# Substitutions in a minibinder against a Bacillota helix-turn-helix transcriptional regulator

Target sequence: MEYKITLRAARINANLNQSDVAAELGVSTESVANWERGKVPLKATTLVRLCQLYGVPIDNILLP

Starting binder, 82 residues: KEPWFSGFSERAREELYELFRRYVGAGGTSPELRQELADVIARIVRRAGLDAPPALLEEAVRELAEAFKRELAAGLVPEAYR

Computed backbone of the complex, before any changes:
Amino acid sequence: MEYKITLRAARINANLNQSDVAAELGVSTESVANWERGKVPLKATTLVRLCQLYGVPIDNILLP
Amino acid sequence: KEPWFSGFSERAREELYELFRRYVGAGGTSPELRQELADVIARIVRRAGLDAPPALLEEAVRELAEAFKRELAAGLVPEAYR
């Protein structure tokens, strides 16, 4: 069984704040928080970008 | 900066690079290749728990094809897939 982590865990492991991610993606910090909580739909390409930014392949991500 | 495709596992990235190379090389109009790309992307993102309806997959194919073209122009795509 493959190892899985949340977006929040991957972000913290990359030593990034939500505001750092928001700045990189050109979105609000609230958008990042809402993605991590599962409050809003996440585009497939945004998920890929987050994985690229965090250094964690999408195969190891589990969305809420 | 790291290539956009580095967000995929090595195995998935190799599969997607091959398909995108063929798709873009054929002019970005092959419905068969577009569907194959959508199916691969769907498999990958659904395992992560993403709800991936057809419209989201079509958008993803379009956006990743543009990202592939940009990475190709920037010399970030491995030579085997150029």
């Amino acid at each position: 069984m493959e190892y899985k982590i949340t977006l929040r865990a991957a972000r913290i492991n990359a030593n990034l704040n939500q505001s750092d991610v928001a700045a990189e993606l050109g979105v609000s910090t609230e958008s990042v928080a809402n993605w991590e909580r599962g409050k809003v739909p996440l585009k497939a390409t945004t998920l890929v970008r987050l994985c690229q930014l965090y250094g964690v392949p999408i195969d190891n991500i589990l969305l809420p | 900066k790291e290539p956009w495709f580095s967000g995929f596992s090595e195995r998935a990235r190799e599969e997607l690079y091959e398909l995108f190379r063929r798709y873009v090389g054929a002019g970005g109009t092959s419905p068969e290749l577009r569907q194959e790309l959508a199916d691969v992307i769907a498999r990958i993102v659904r395992r992560a728990g993403l709800d991936a309806p057809p419209a989201l997959l079509e958008e993803a194919v379009r956006e990743l094809a543009e990202a592939f073209k940009r990475e190709l122009a920037a010399g970030l795509v491995p030579e085997a897939y150029r």

The target is a helix-turn-helix transcriptional regulator from Bacillota, possibly a single domain of it. The site combines a helical face bearing A44, T45, V48, R49 and Q52 with loop residues including K4, K43, I58, D59 and L63. The binder meets it with its N-terminal loop, helices 2 and 3, and the loop between them.

All structures and binding outcomes here are computed predictions, not measurements. Each round modifies the current lead, initially the starting binder, and every substitution is in the binder.

## Round 1: K1M

Binder K1, at the tip of the N-terminal loop, has no lasting contact with the target. For the K1M variant, predicted affinity declines, and the substitution is dropped. The variant cannot be placed reliably, and the original contacts do not explain the loss.

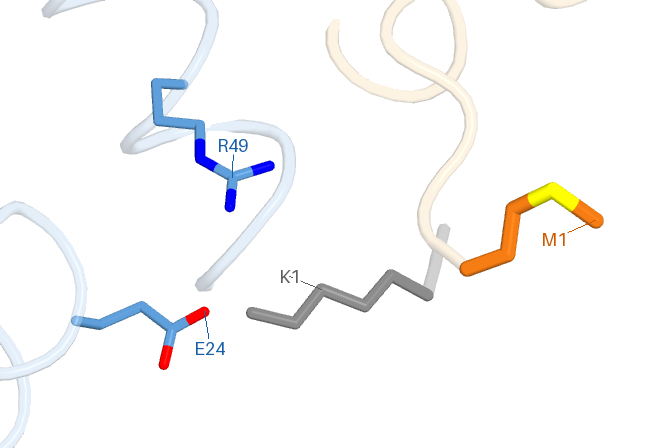
K1M near target E24 and R49, with the old side chain gray, the new one orange and target residues blue. The close-ups each come from a single predicted structure, whose polar contacts are dashed; the discussion ignores those that don't recur across predictions.

## Round 2: W4T

Binder W4, in the same loop, rests against target T45 and R49. Against the current lead, W4T is predicted to give a much poorer binder, with no dependable binding geometry. Threonine is probably too small to cover the surface that the indole ring covers.

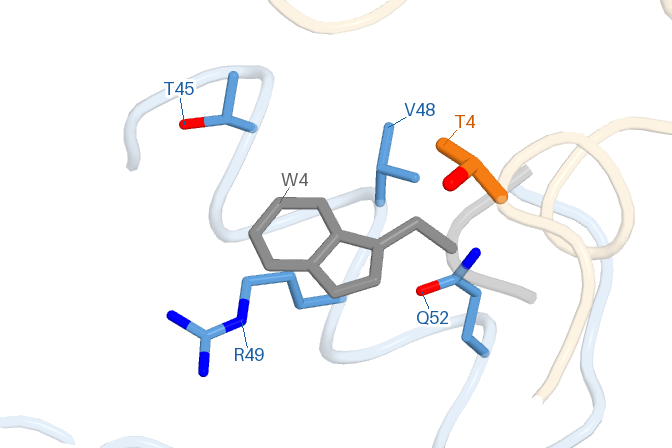
W4T beside target T45, V48, R49 and Q52.

## Round 3: E2F+L56F+E59Q

Binder E2 lies against target Q52, with a backbone hydrogen bond to it. On binder helix 3, L56 touches target A44 and E59 forms a salt bridge with target K43. Here is the prediction: binding is sharply down. The new contacts are uncertain. Glutamine cannot keep the charge pair, but either added ring could also be responsible.

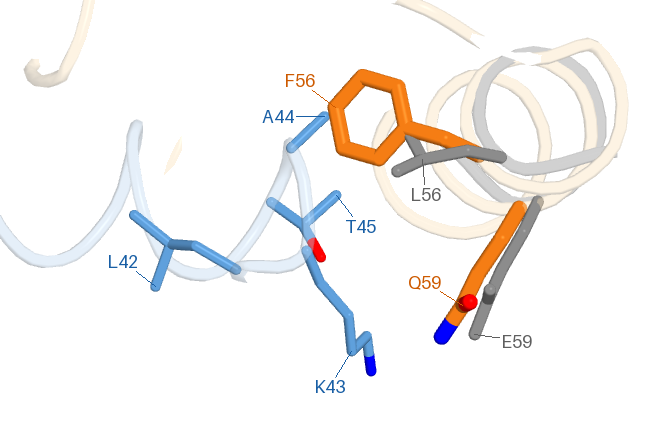
L56F and E59Q laid onto the earlier design's pose, near target L42, K43, A44 and T45.

## Round 4: I44L+G49W+E59D

Binder I44, on helix 2, sits against target I58. Binder G49, in the following loop, grazes target L63, and binder E59 pairs with target K43. For this variant, computed affinity falls steeply, and no clear pose emerges. Tryptophan may strain a turn suited to glycine, though its effect cannot be separated from the others.

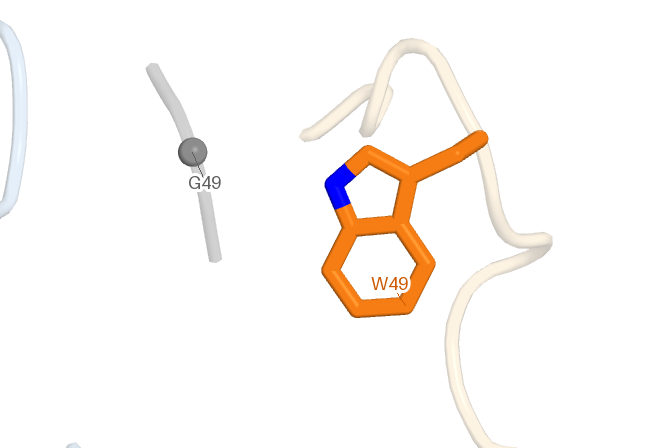
G49W laid onto the earlier design's pose, with no target residue close enough to draw.

## Round 5: R47L+L50F+E59D

Binder R47, on helix 2, has a backbone hydrogen bond to target K4, with their positive charges close together. Binder loop residue L50 nestles among target L42, A44 and L63, while binder E59 bridges to target K43. The combination is predicted to bind far more weakly than the current lead. Its placement is unresolved, so crowding by phenylalanine is only one possible cause.

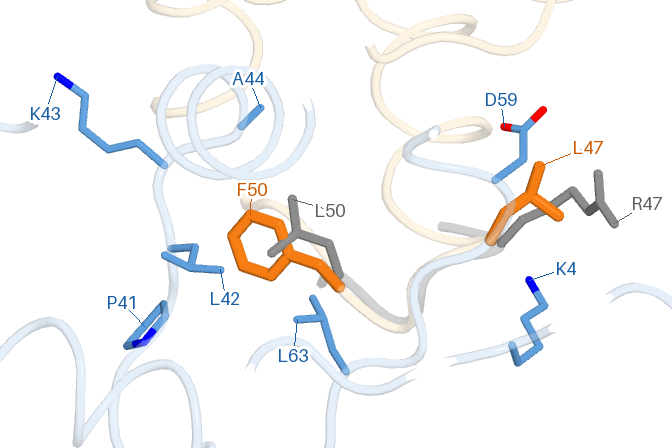
L50F and R47L with target residues including K4, L42, A44 and L63.

## Round 6: P3I

Binder P3, in the N-terminal loop, only brushes target Q52. The call for P3I is that predicted binding is down by a wide margin. No trustworthy pose results, and so faint a contact does not account for the drop. Proline's rigidity may help shape the loop in this sequence background.

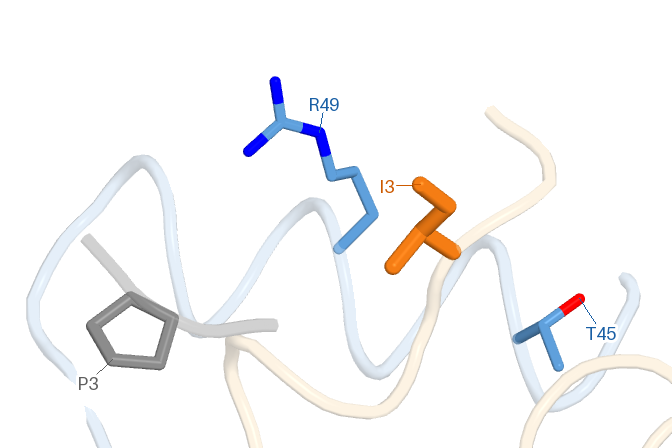
P3I laid onto the earlier design's pose, near target T45 and R49.

## Round 7: W4Q+S6Y+F8I

In the binder's N-terminal loop, W4 covers target T45 and R49, S6 skims target Q52, and F8 leans on target V48. For this variant, modelled affinity declines heavily, and the interface is left undefined. Losing the aromatic rings at binder positions 4 and 8 is a plausible cause, although the new tyrosine may contribute.

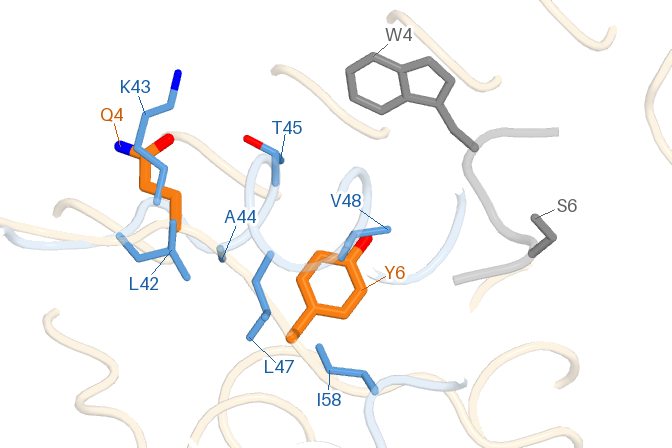
W4Q and S6Y laid onto the earlier design's pose, with target residues including T45, V48 and I58.

## Round 8: F8M

This time binder F8, the partner of target V48, changes alone. Against the current lead, F8M is expected to leave a far poorer binder. Where methionine would sit is unclear. It is hydrophobic but flexible, so the result suggests that the position depends on the shape of a flat, rigid ring.

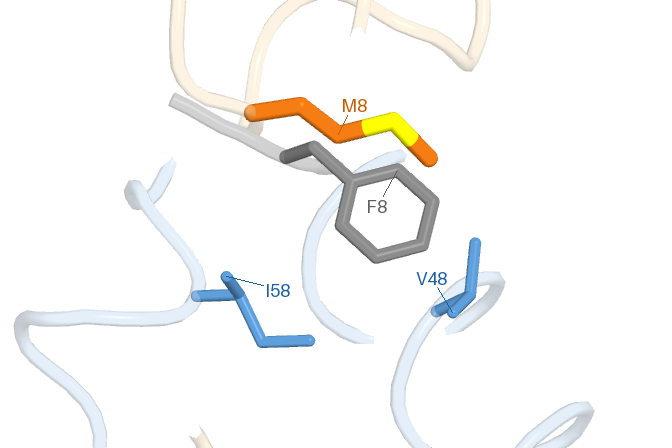
F8M beside target V48 and I58.

## Round 9: R47P+A48L+E59R

At the end of binder helix 2, R47 and A48 make backbone hydrogen bonds to target K4 and L63, respectively. Binder E59 pairs with target K43. Here is the computed call: binding is far down, without a reliable pose. Proline could distort the helix, leucine could crowd the backbone pairing, and arginine could repel target K43.

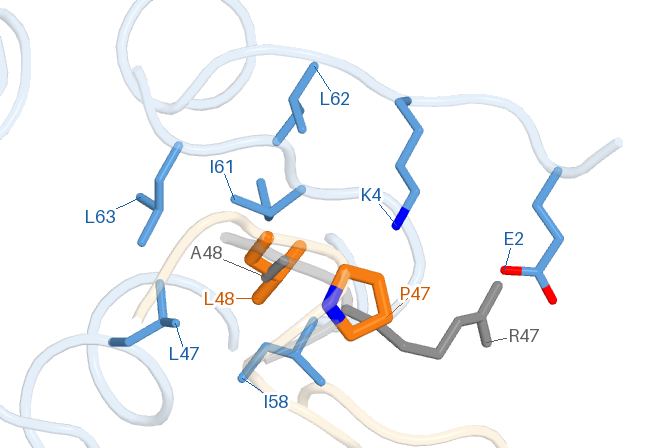
A48L and R47P laid onto the earlier design's pose, with target residues including K4, I61 and L63.

## Round 10: A60V

Binder A60, on helix 3, makes glancing contact with target A44 and T45. For the A60V variant, predicted affinity drops greatly, and the binder's position becomes uncertain. The branched side chain may not fit between the helices, and valine also favors helical structure less than alanine does.

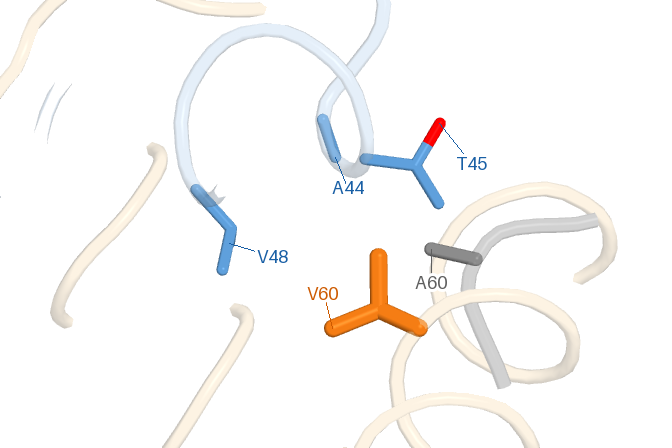
A60V beside target A44, T45 and V48.

## Round 11: W4E+R47W+E59H

Binder W4 lies on target T45 and R49, binder R47 has its backbone bond to target K4, and binder E59 pairs with target K43. Relative to the current lead, the variant is predicted to be a much weaker binder. Its contacts cannot be read with confidence. Removing the indole at position 4 or the charge at 59 could matter, as could the bulk at 47.

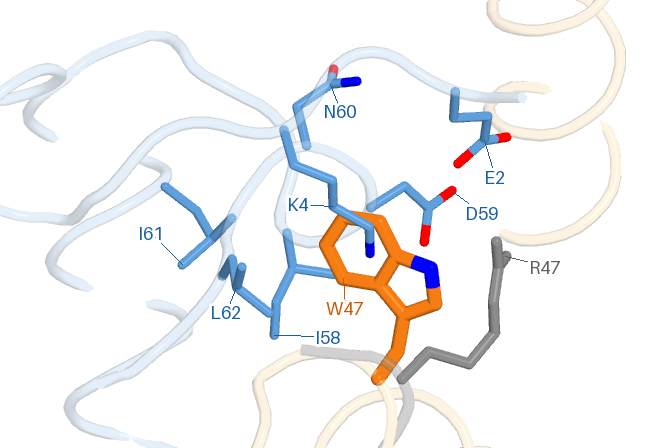
R47W laid onto the earlier design's pose, with target residues including K4, I58 and D59.

## Round 12: G7Y+A48E+E63L

Binder G7 and A48 pair backbone to backbone with target I58 and L63, respectively. Binder E63, on helix 3, bridges to target K43 and both touches and hydrogen-bonds to target T45. The prediction is that binding is down severely, so the starting binder remains the current lead. With no settled pose, crowded backbone pairings and lost polar contacts are both candidate causes.

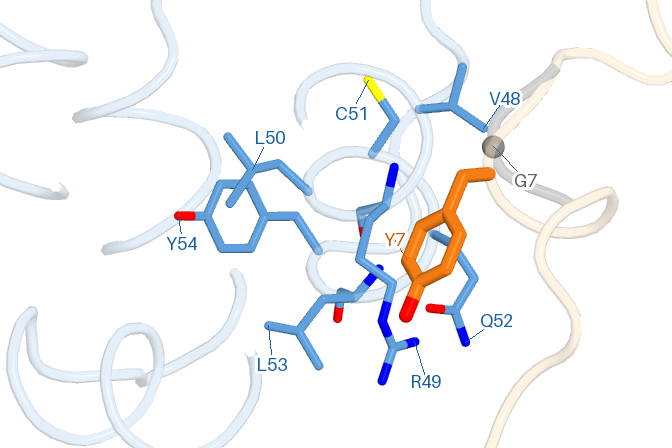
G7Y laid onto the earlier design's pose, with target residues including V48, C51 and Q52.

## Round 13: P3I+A12N+L56D

Binder P3 brushes target Q52, binder A12 on helix 1 has no consistent partner, and binder L56 touches target A44. For this variant, predicted affinity improves greatly, and it becomes the current lead.

Binder I3 now rests on target T45, binder N12 hydrogen-bonds to target D59, and binder D56 lies against target K43, whose positive charge should suit an acid. Elsewhere in the binder, W4 gains a backbone hydrogen bond to target Q52, V45 meets target L47, and A48 meets target I61. Binder E63 loses its salt bridge to target K43 and its hydrogen bond to target T45.

These scattered changes suggest that the interface resettles. P3I alone is harmful in round 6, so the gain probably needs A12N, L56D or both, but their shares are unknown.

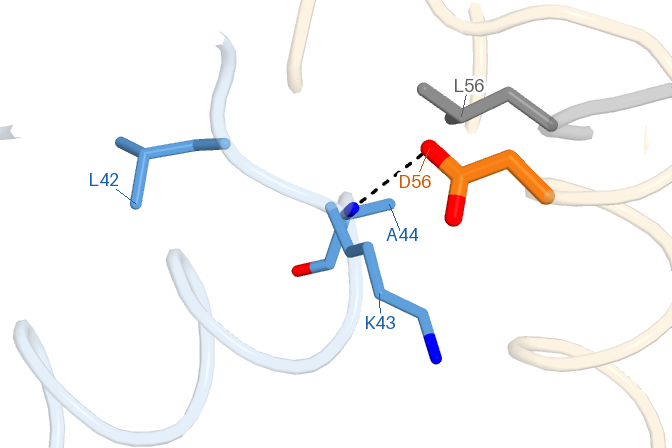
L56D beside target L42, K43 and A44.

## Round 14: I3Y+G7L+V45G

Binder I3 touches target T45, binder G7 pairs with the backbone of target I58, and binder V45 on helix 2 contacts target L47. Against the current lead, this set is predicted to give a far poorer binder and is not kept.

Binder Y3 only grazes target Q52, and binder G45 has no stable contact. Binder L7 keeps the backbone bond and reaches target C51 and Q52, while binder S9 and D56 add contacts with target D59 and A44, respectively. However, binder F8 leaves target V48 and I58, and binder W4 loses its bond to target Q52. The lost hydrophobic packing probably outweighs the additions.

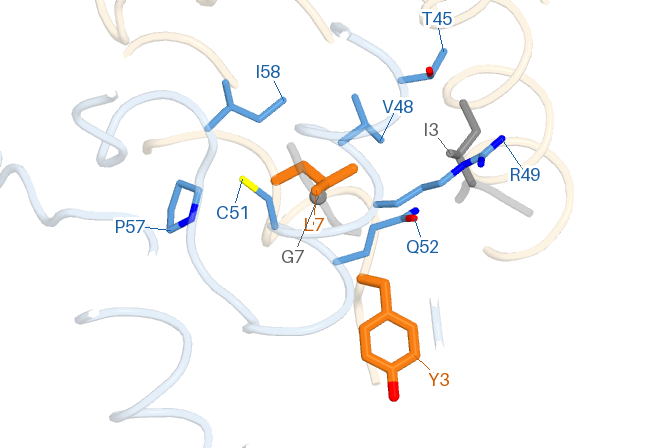
G7L and I3Y with target residues including T45, C51, Q52 and I58.

## Round 15: R47H

In the current lead, binder R47 has a salt bridge with target D59 as well as its backbone bond to target K4. Here is the call for R47H: predicted binding is about flat, and arginine stays. Histidine keeps the backbone bond without the salt bridge, suggesting that this charge pair adds little.

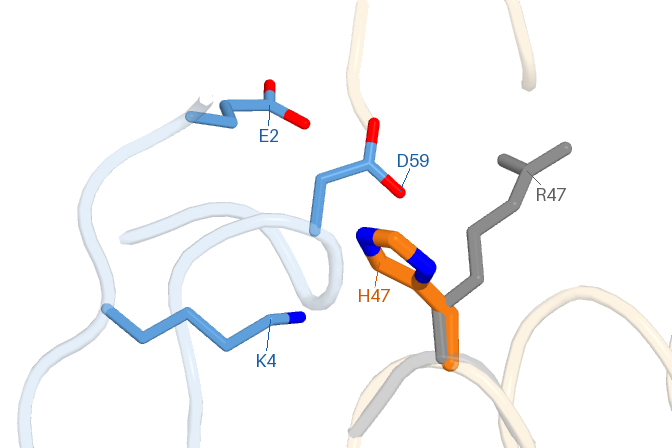
R47H beside target E2, K4 and D59.

## Round 16: K1M

Binder K1 now lightly touches target E24 and R49. For the K1M variant, computed affinity improves, making it the current lead.

Binder M1 settles against target E24, R49 and L53, pairs backbone to backbone with target E24, and makes a backbone hydrogen bond to target R49. An uncharged side chain probably suits this arginine and leucine better than lysine does. The same substitution loses in round 1, so its benefit appears to depend on the background established in round 13.

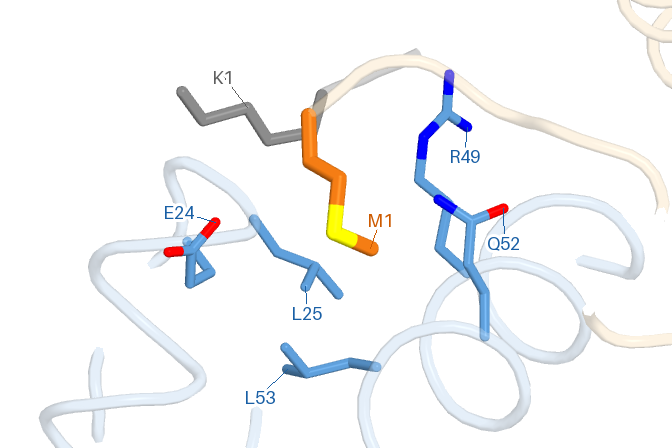
K1M with target E24, L25, R49, Q52 and L53.

## Round 17: E59D

Binder E59 still forms its salt bridge with target K43. Against the current lead, E59D is predicted to leave binding essentially unchanged, and glutamate is retained. Aspartate preserves the bridge, so charge seems to matter more than length. This hints that the accompanying substitutions drive the losses in rounds 4 and 5, although the background there differs.

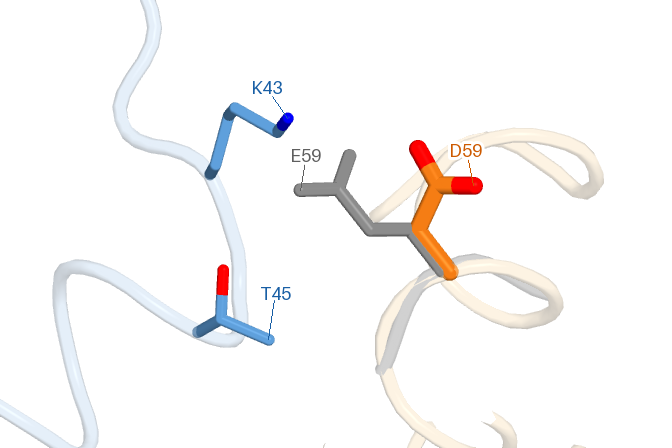
E59D beside target K43 and T45.

## Round 18: F8G

Binder F8 lies across target V48 and I58. The call for F8G is that modelled binding is down steeply, and phenylalanine stays. Binder G8 merely skims target D59. Binder M1 also loses its bond to target R49 and its contact with target L53, and binder E2 loses its bond to target Q52. Together with F8M, this suggests that the ring anchors the N-terminal loop.

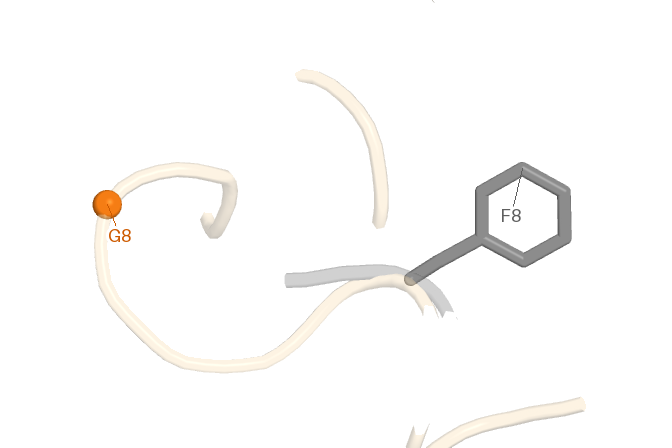
F8G with the old binder laid onto the new pose and no target residue close enough to draw.

## The final design

The best design overall comes from round 16 and carries K1M+P3I+A12N+L56D. It is predicted to bind far better than the starting binder, with a confidently modelled interface.

Final sequence: MEIWFSGFSERNREELYELFRRYVGAGGTSPELRQELADVIARIVRRAGLDAPPADLEEAVRELAEAFKRELAAGLVPEAYR

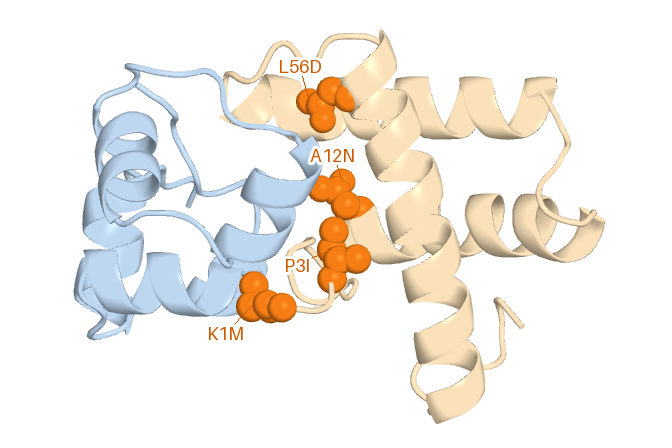
The whole final complex, with the target pale blue, the binder pale orange and side chains that differ from the start as orange spheres.

## What this target wants from a binder

The predictions favor hydrophobic cover for the target's nonpolar residues. The clearest case is binder F8 on target V48 and I58, where neither methionine nor glycine serves. Binder I44, V45 and L50 extend the cover over target I58, L47, A44 and L63, though none is tested alone. Binder G7 and A48 pair with the target backbone alongside.

At the binder's N-terminus, the predictions favor the large ring of W4. They favor hydrophobic M1 and I3 near target R49 only in a background that includes binder N12 and D56.

Around the rim, the favored design offers hydrogen bonds from binder S9 and N12 to target D59. It places acids at binder positions 56 and 59 beside target K43, and binder E63 against target R49. Either acid works at binder position 59, and histidine can replace arginine at 47.

The predictions argue against shrinking binder W4 or F8 and against replacing the small binder A60 with valine. They also disfavor new peripheral contacts that come at the expense of the central hydrophobic packing.